The starting design is a 63-residue minibinder that rests two helices and a tail against the strands and loops of its target, an enoyl-CoA hydratase-related protein from Actinomycetes (possibly just one domain of it).

Target: MPTLDRQDAVFLLELGDGENRFHPDWIASVDAALEQVEQAEGPRALVTTASGKFFSNGLDLDWLSGHSDQHESYILGVHRLLARVLALPVITVAALQGHTFAAGAMLSLAHDFRVMRADRGFWCLPEADIGLPFTRGMSRWCRPG

Starting design: SASRWDRLRQKLIEFLRRIPRAESPEEEEEIIAEMEEYVRNFKSDADDDDDEEDFFVDFIRRR

Co-folded model of the target and the binder:
Amino acid sequence: MPTLDRQDAVFLLELGDGENRFHPDWIASVDAALEQVEQAEGPRALVTTASGKFFSNGLDLDWLSGHSDQHESYILGVHRLLARVLALPVITVAALQGHTFAAGAMLSLAHDFRVMRADRGFWCLPEADIGLPFTRGMSRWCRPG
Amino acid sequence: SASRWDRLRQKLIEFLRRIPRAESPEEEEEIIAEMEEYVRNFKSDADDDDDEEDFFVDFIRRR
């Protein structure tokens, strides 16, 4: 589950040590962490990272398959989380220590900066969701394991 | 020993302490440029498999 720590002016958001899928409880925990960053006073910044193999494996399709009546509200909740990161009034860096997929890739794009660890993962976003100049590098990072 | 990734992450934290304390948009831009240059040179200075590591900085001015 996500945790938030602070070193001086820099908040450190850890997404977890597993697949870090967008389960509703995981989303709520990230949202609460972002609220703490937003509510803090003075100069501050955010680094988002994770531990282990994944930065994020994207949507929690297992949860969704058991809750199909909540499909629209779930997707809206994911989009609201991404928008909150994008609109956060601090400088944000995504430190991509591992595999980053789909909604996880969208999360990384919502940050101001991304730095990816090339020896340990890949980054993949479906082409239909990309309209930005950096997409030329996607095929290098979008590999099946 | 501590990985090159851990050292890079700690350096990013150092830049991120400075950026929100910039006294002007020009100073903020200079610190951001220093951070980008550090990340670029960190990759190129390593002797091992650092040519496998990619950085992209596409939205540095969204805010």

All structures and binding changes here are computed, not measured. On the binder's first helix, W5 nestles among target A95, L96, Q97, V115 and R117, while I13, L16 and I19 cover a nonpolar patch including target V10, I91 and V93. Binder R17 and R21 form salt bridges with target D8. The second helix leans on target F113, and the tail reaches target L86 and D112. Each step edits the parent sequence, meaning the best design so far.

Step 1. Is complex formation favoured or disfavoured by L16M+R21T+I32L?

Prediction: Neither; it is about the same, and the parent sequence stays. M16 keeps target I91 and V93 while trading A45 for V47 and T92. T21 gives up the salt bridge to target D8, and L32 keeps target F113 but leaves I91. The nonpolar replacements seem to do similar work, and the bridge looks dispensable.

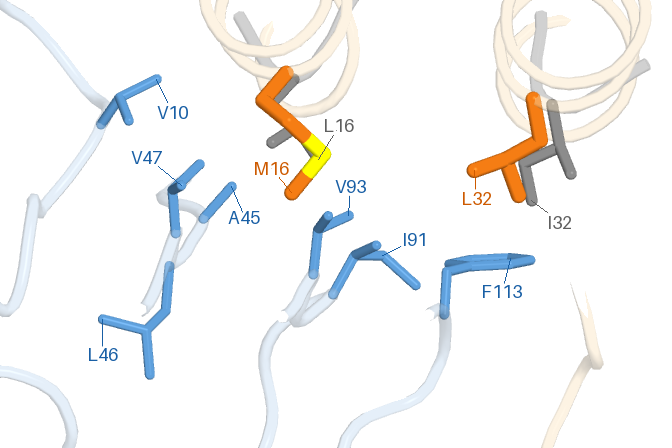
L16M and I32L near target V47, I91, V93 and F113, with old side chains gray, new ones orange and target residues blue. These views use one predicted model apiece and draw its polar contacts as dashes; the text counts only contacts that most of the models share.

Step 2. If I13W+P20L+F59V were made, would binding suffer?

Prediction: Yes, severely, and the variant cannot be placed reliably. In the parent sequence, I13 meets target V10, P20 sits against target P43 and R44, and F59 grazes target R114. Larger side chains at 13 and 20 may crowd the first helix off the surface, though no edit is isolated.

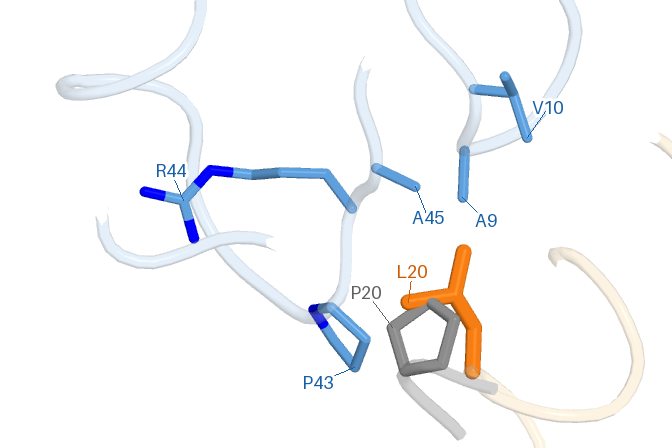
P20L beside target A9, P43 and R44.

Step 3. Does R9Q+M35V+F55I sacrifice binding strength?

Prediction: Yes, modelled strength falls, and the pose becomes uncertain. R9 and F55 only brush the target beforehand, whereas M35, on the second helix, lies against target F113. A shorter, branched valine may fail to reach that ring, and it is also less suited to a helix.

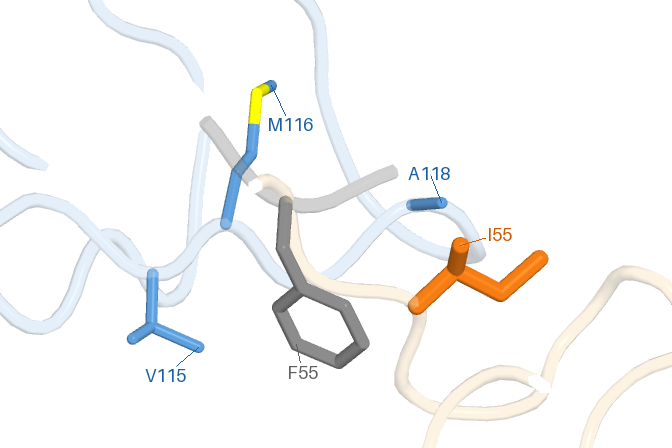
F55I laid onto the parent's pose, near target V115, M116 and A118.

Step 4. Is L16S+E36R+E53Y deleterious to binding?

Prediction: Yes, strongly, with no dependable pose. Serine puts a hydroxyl where L16 meets nonpolar target A45, I91 and V93. E36R reverses a charge beside target F113, and E53Y removes an acid near target R117. Any of these could contribute.

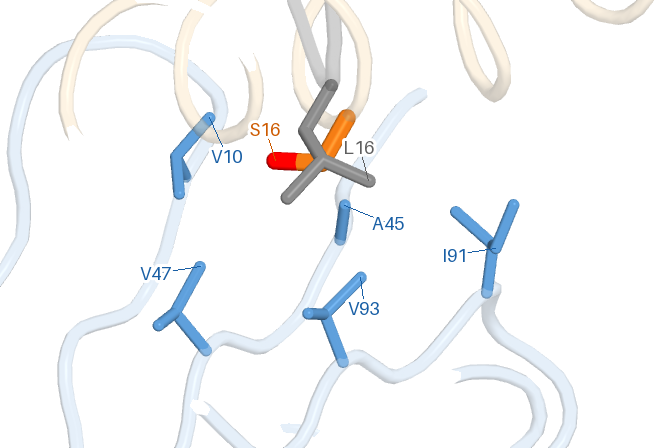
L16S laid onto the parent's pose, facing target A45, I91 and V93.

Step 5. Does W5N+I13M+D58V damage binding to the target?

Prediction: It does; binding suffers greatly, and no trustworthy arrangement emerges. Small, polar asparagine probably cannot fill the site that W5 occupies between target A95 and R117. The accompanying edits, near target V10 and R114, may share the blame.

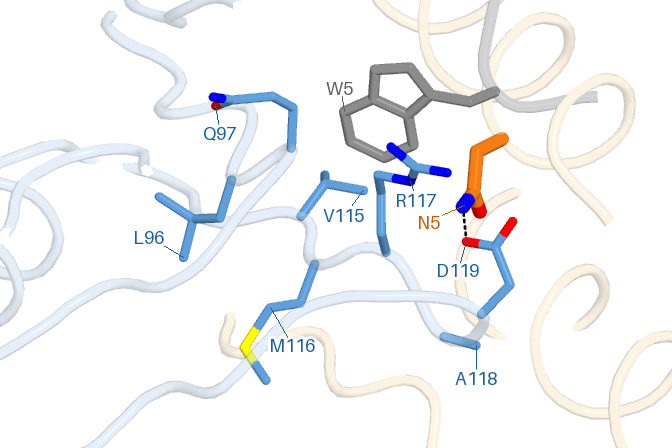
W5N among target L96, Q97, V115 and R117.

Step 6. Is complex formation favoured or disfavoured by I13R+I19L+R63L?

Prediction: Heavily disfavoured, leaving the binder's position unresolved. I13R brings a charge to nonpolar target V10, I19L reshapes the side chain on target I91, and R63L removes the partner of target D112. Burying one charge and unpairing another are both plausible costs.

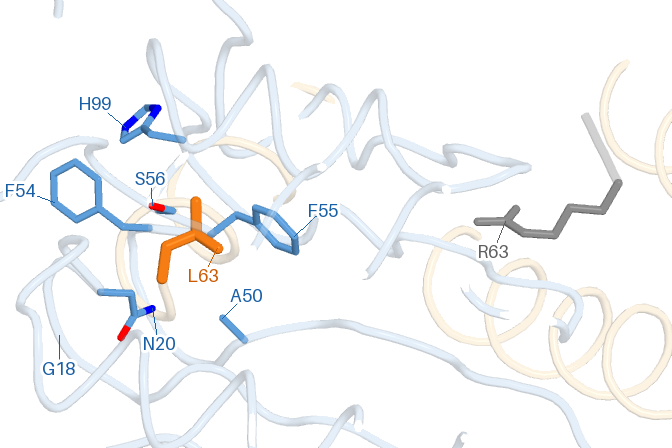
R63L laid onto the parent's pose, with target N20, F54, F55 and H99 drawn.

Step 7. If F56E were made, would binding suffer?

Prediction: No, binding would improve. F56, on the short strand in the binder's tail, has no lasting target contact. E56 rests on target A118 and forms a salt bridge with target R140, so the gain likely comes from replacing an idle ring with a complementary charge. F56E enters the parent sequence.

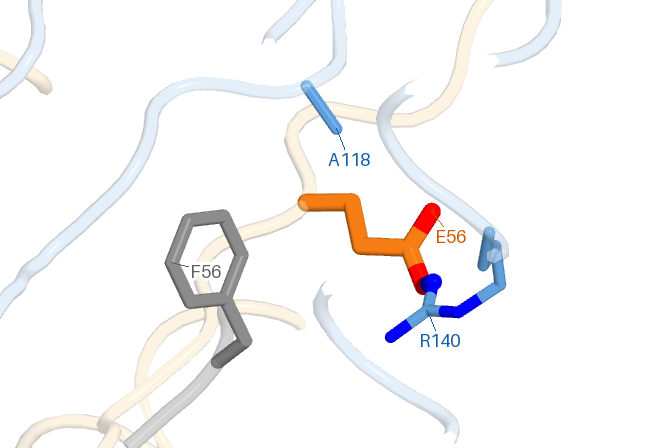
F56E near target A118 and R140, with the parent laid onto the variant's pose.

Step 8. Does R17E sacrifice binding strength?

Prediction: No, computed strength is roughly preserved, though the edit is not kept. The salt bridge to target D8 gives way to two neighbouring negative charges, but E17 gains a hydrogen bond to the backbone of target A9. That bond may offset the repulsion.

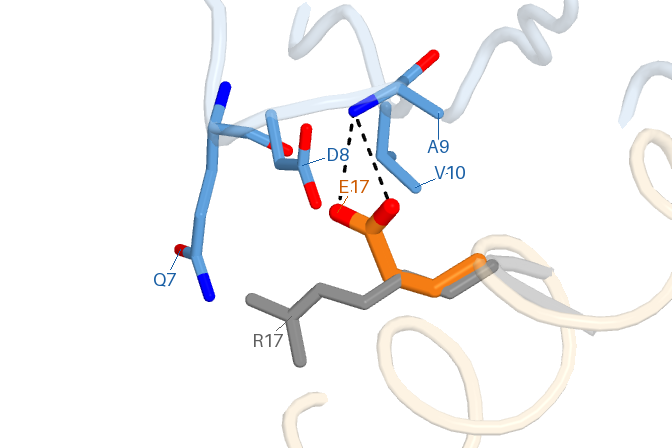
R17E beside target Q7, D8, A9 and V10.

Step 9. Is V57T+I60T+R62P deleterious to binding?

Prediction: Yes, highly so, and the complex has no reliable geometry. Beforehand, V57 skims target V115 and W141, I60 holds target R114 through packing and a backbone hydrogen bond, and R62 donates a hydrogen bond to the backbone of target L109. Proline cannot donate that bond and the threonines offer less nonpolar surface, which together may loosen the tail.

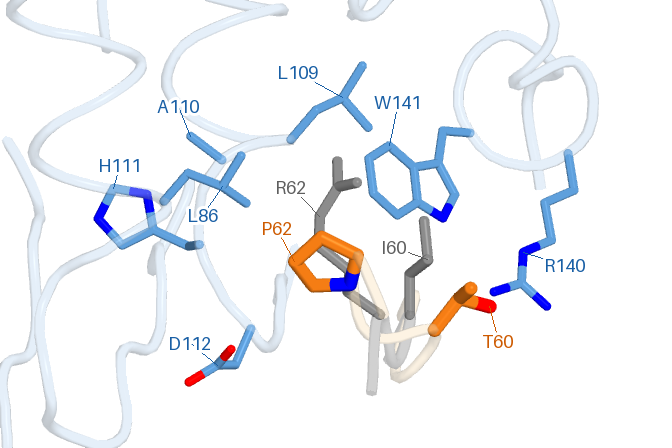
R62P and I60T near target L86, L109, D112 and W141.

Step 10. Does W5Y damage binding to the target?

Prediction: It does, badly; this edit alone leaves the binder without a credible pose. Tyrosine is still aromatic, but its single ring and hydroxyl apparently cannot replace the broad indole lying across target A95, L96, Q97, V115 and R117. The loss with asparagine in step 5 fits this reading.

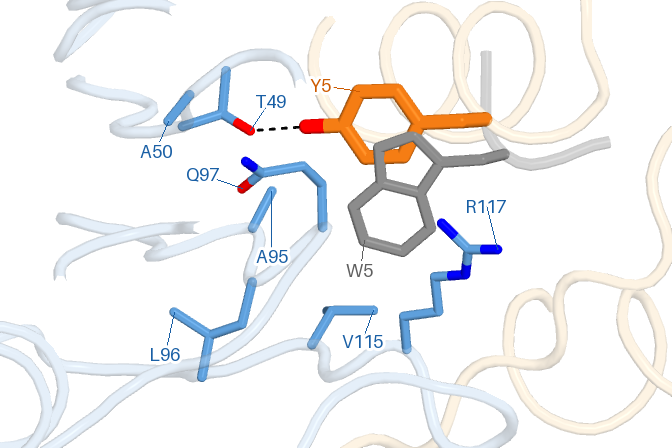
W5Y among target A95, L96, Q97, V115 and R117.

Step 11. Is complex formation favoured or disfavoured by F55N+E56M+F59Y?

Prediction: Disfavoured. N55 loses the packing that F55 has on target R117, M56 touches target M116 in place of A118 and R140, and Y59 moves from target F113 to R114. Losing both a salt bridge and a nonpolar contact probably outweighs the new packing.

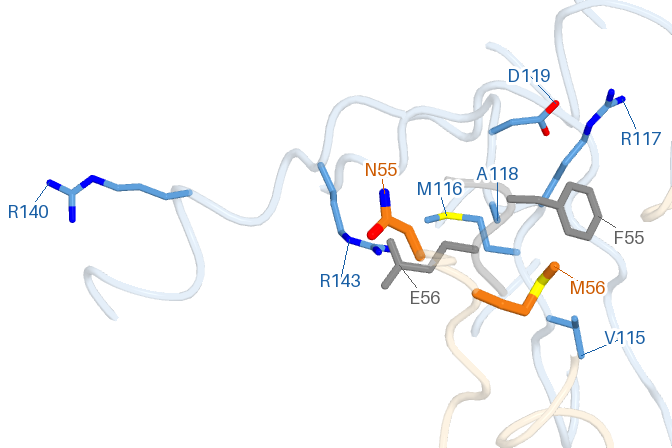
E56M and F55N near target M116, R117, A118 and R140.

Step 12. If I60R were made, would binding suffer?

Prediction: Yes, it would. R60 retains the backbone hydrogen bond to target R114 but no longer packs against that residue. Isoleucine likely suits the hydrocarbon stem of the target's arginine better than another positive side chain does. A new salt bridge from binder E53 to target R117 does not make up the loss.

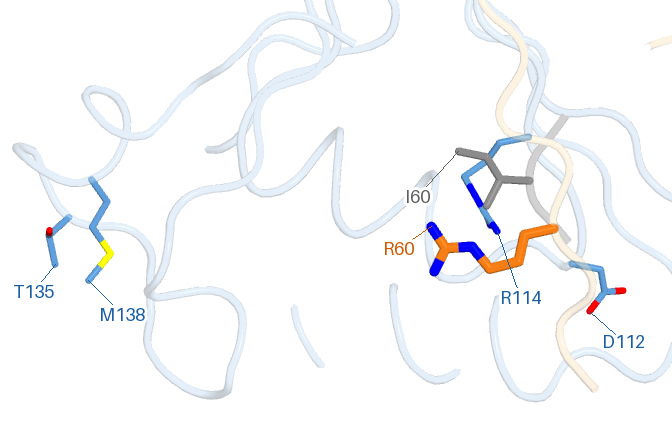
I60R near target D112 and R114.

Step 13. Does I32L+E53P+E56D sacrifice binding strength?

Prediction: Yes, a great deal of modelled strength is lost. L32 shifts from target F113 to I91, P53 stays against target D119, and the shorter D56 keeps target A118 but loses R140. The bridge from binder R17 to target D8 also goes. Since I32L is tolerated in step 1, the two tail edits are the likelier cause.

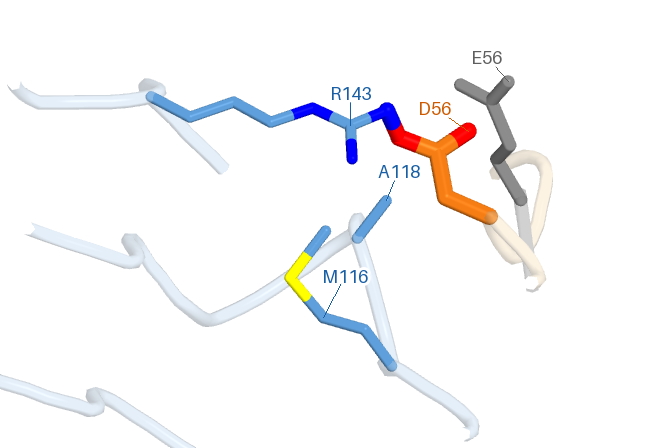
E56D near target M116, A118 and R143, with the parent laid onto the variant's pose.

Step 14. Is R17D+P20A+F55L deleterious to binding?

Prediction: No, it is advantageous, and all three edits join the parent sequence. D17 hydrogen bonds to the backbone of target A9 despite the nearby negative D8, much as E17 does. A20 keeps target P43 and R44, L55 keeps target R117, and binder I13 gains target Q7. Replacing proline may relax the first helix, but the credit cannot be divided.

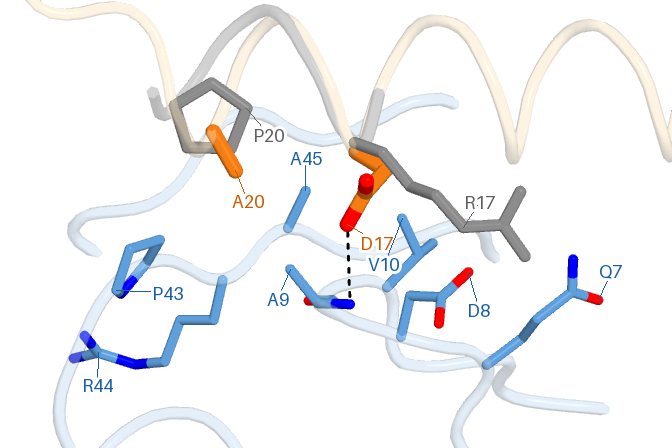
P20A and R17D beside target D8, A9, P43 and R44.

Step 15. Does L8I+A20F+E28D damage binding to the target?

Prediction: It does, severely, and the placement becomes unreliable. L8 and E28 make only glancing contact beforehand, while A20 sits directly against target P43 and R44. As with leucine in step 2, a bulky residue at 20 may not fit, although neither is tested alone.

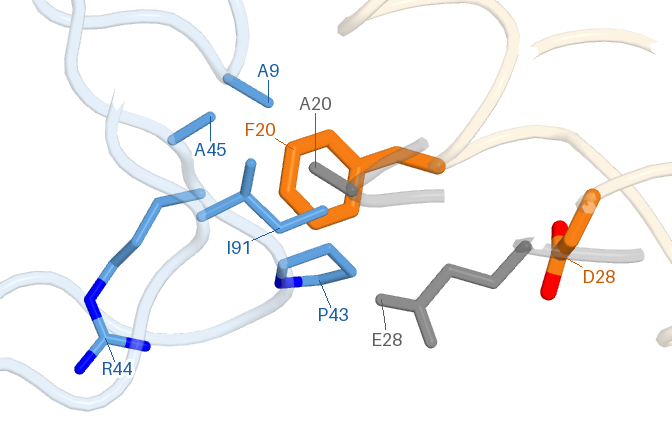
A20F and E28D near target P43, R44 and I91.

Step 16. Is complex formation favoured or disfavoured by L16A+D54G+E56D?

Prediction: Favoured, and all three edits are carried forward. A16 keeps target V10 but leaves I91 and V93, while binder R9 gains target T49 and binder I13 gains target V47. The smaller residue may let the helix settle differently. G54 and D56 scarcely reach the target, so their contacts explain little. Unlike in step 13, the parent's E56 already lacks its bridge to target R140, which may make shortening it less costly.

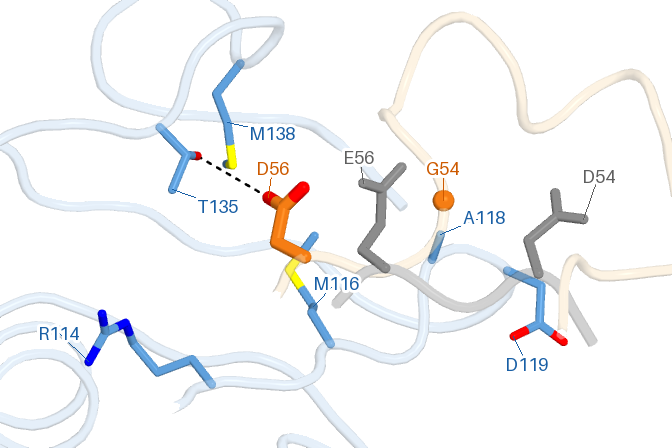
E56D and D54G near target M116, A118 and D119.

Step 17. If I32Y+I60G+R61N were made, would binding suffer?

Prediction: Yes, and the parent sequence stands. Y32 still lies on target F113, and binder positions 60 and 61 remain in faint contact around target D112. The pose shifts, however, and binder A16 loses target V10. The local contacts do not reveal which edit is responsible.

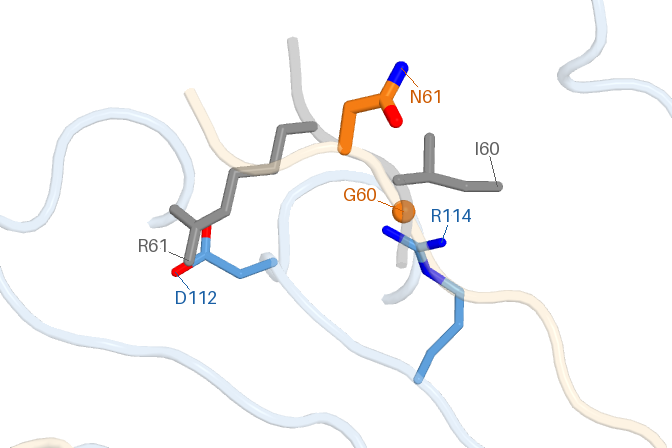
R61N and I60G near target D112 and R114, with the parent laid onto the variant's pose.

The best design overall comes from step 16 and carries L16A+R17D+P20A+D54G+F55L+F56D relative to the start. It is predicted to bind far better than the starting design, with a confidently modelled interface.

Final design: SASRWDRLRQKLIEFADRIARAESPEEEEEIIAEMEEYVRNFKSDADDDDDEEGLDVDFIRRR

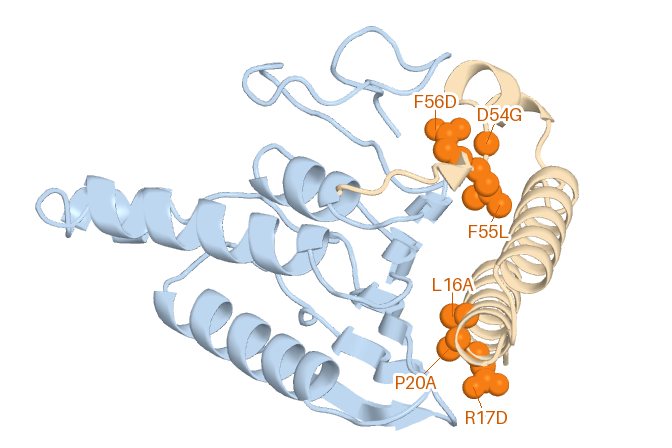
The whole final complex, with the target pale blue, the binder pale orange and side chains that differ from the start as orange spheres.

Against this target, the predictions favour a largely nonpolar helical face anchored by tryptophan at binder position 5, where even tyrosine is a poor substitute. I13 covers target Q7, V10, L12 and V47, and every variant replacing it fares much worse, though always alongside other edits. Binder L8, L12 and V39 gather on target V115, binder I19 meets target I91, and binder I32, M35 and F59 surround target F113.

The predictions also favour designs with alanine at binder positions 16 and 20, although 16 accepts larger nonpolar residues too. Position 17 can be an acid that hydrogen bonds to the backbone of target A9, so salt bridges to target D8 appear optional. In the tail, the better designs have a nonpolar residue at 55, an acid at 56 and isoleucine at 60, with the choice of acid depending on the surrounding sequence. The clearest things to avoid are replacing W5 and putting arginine at 60. Combined edits also caution against bulk at 20, serine at 16 and proline in the tail.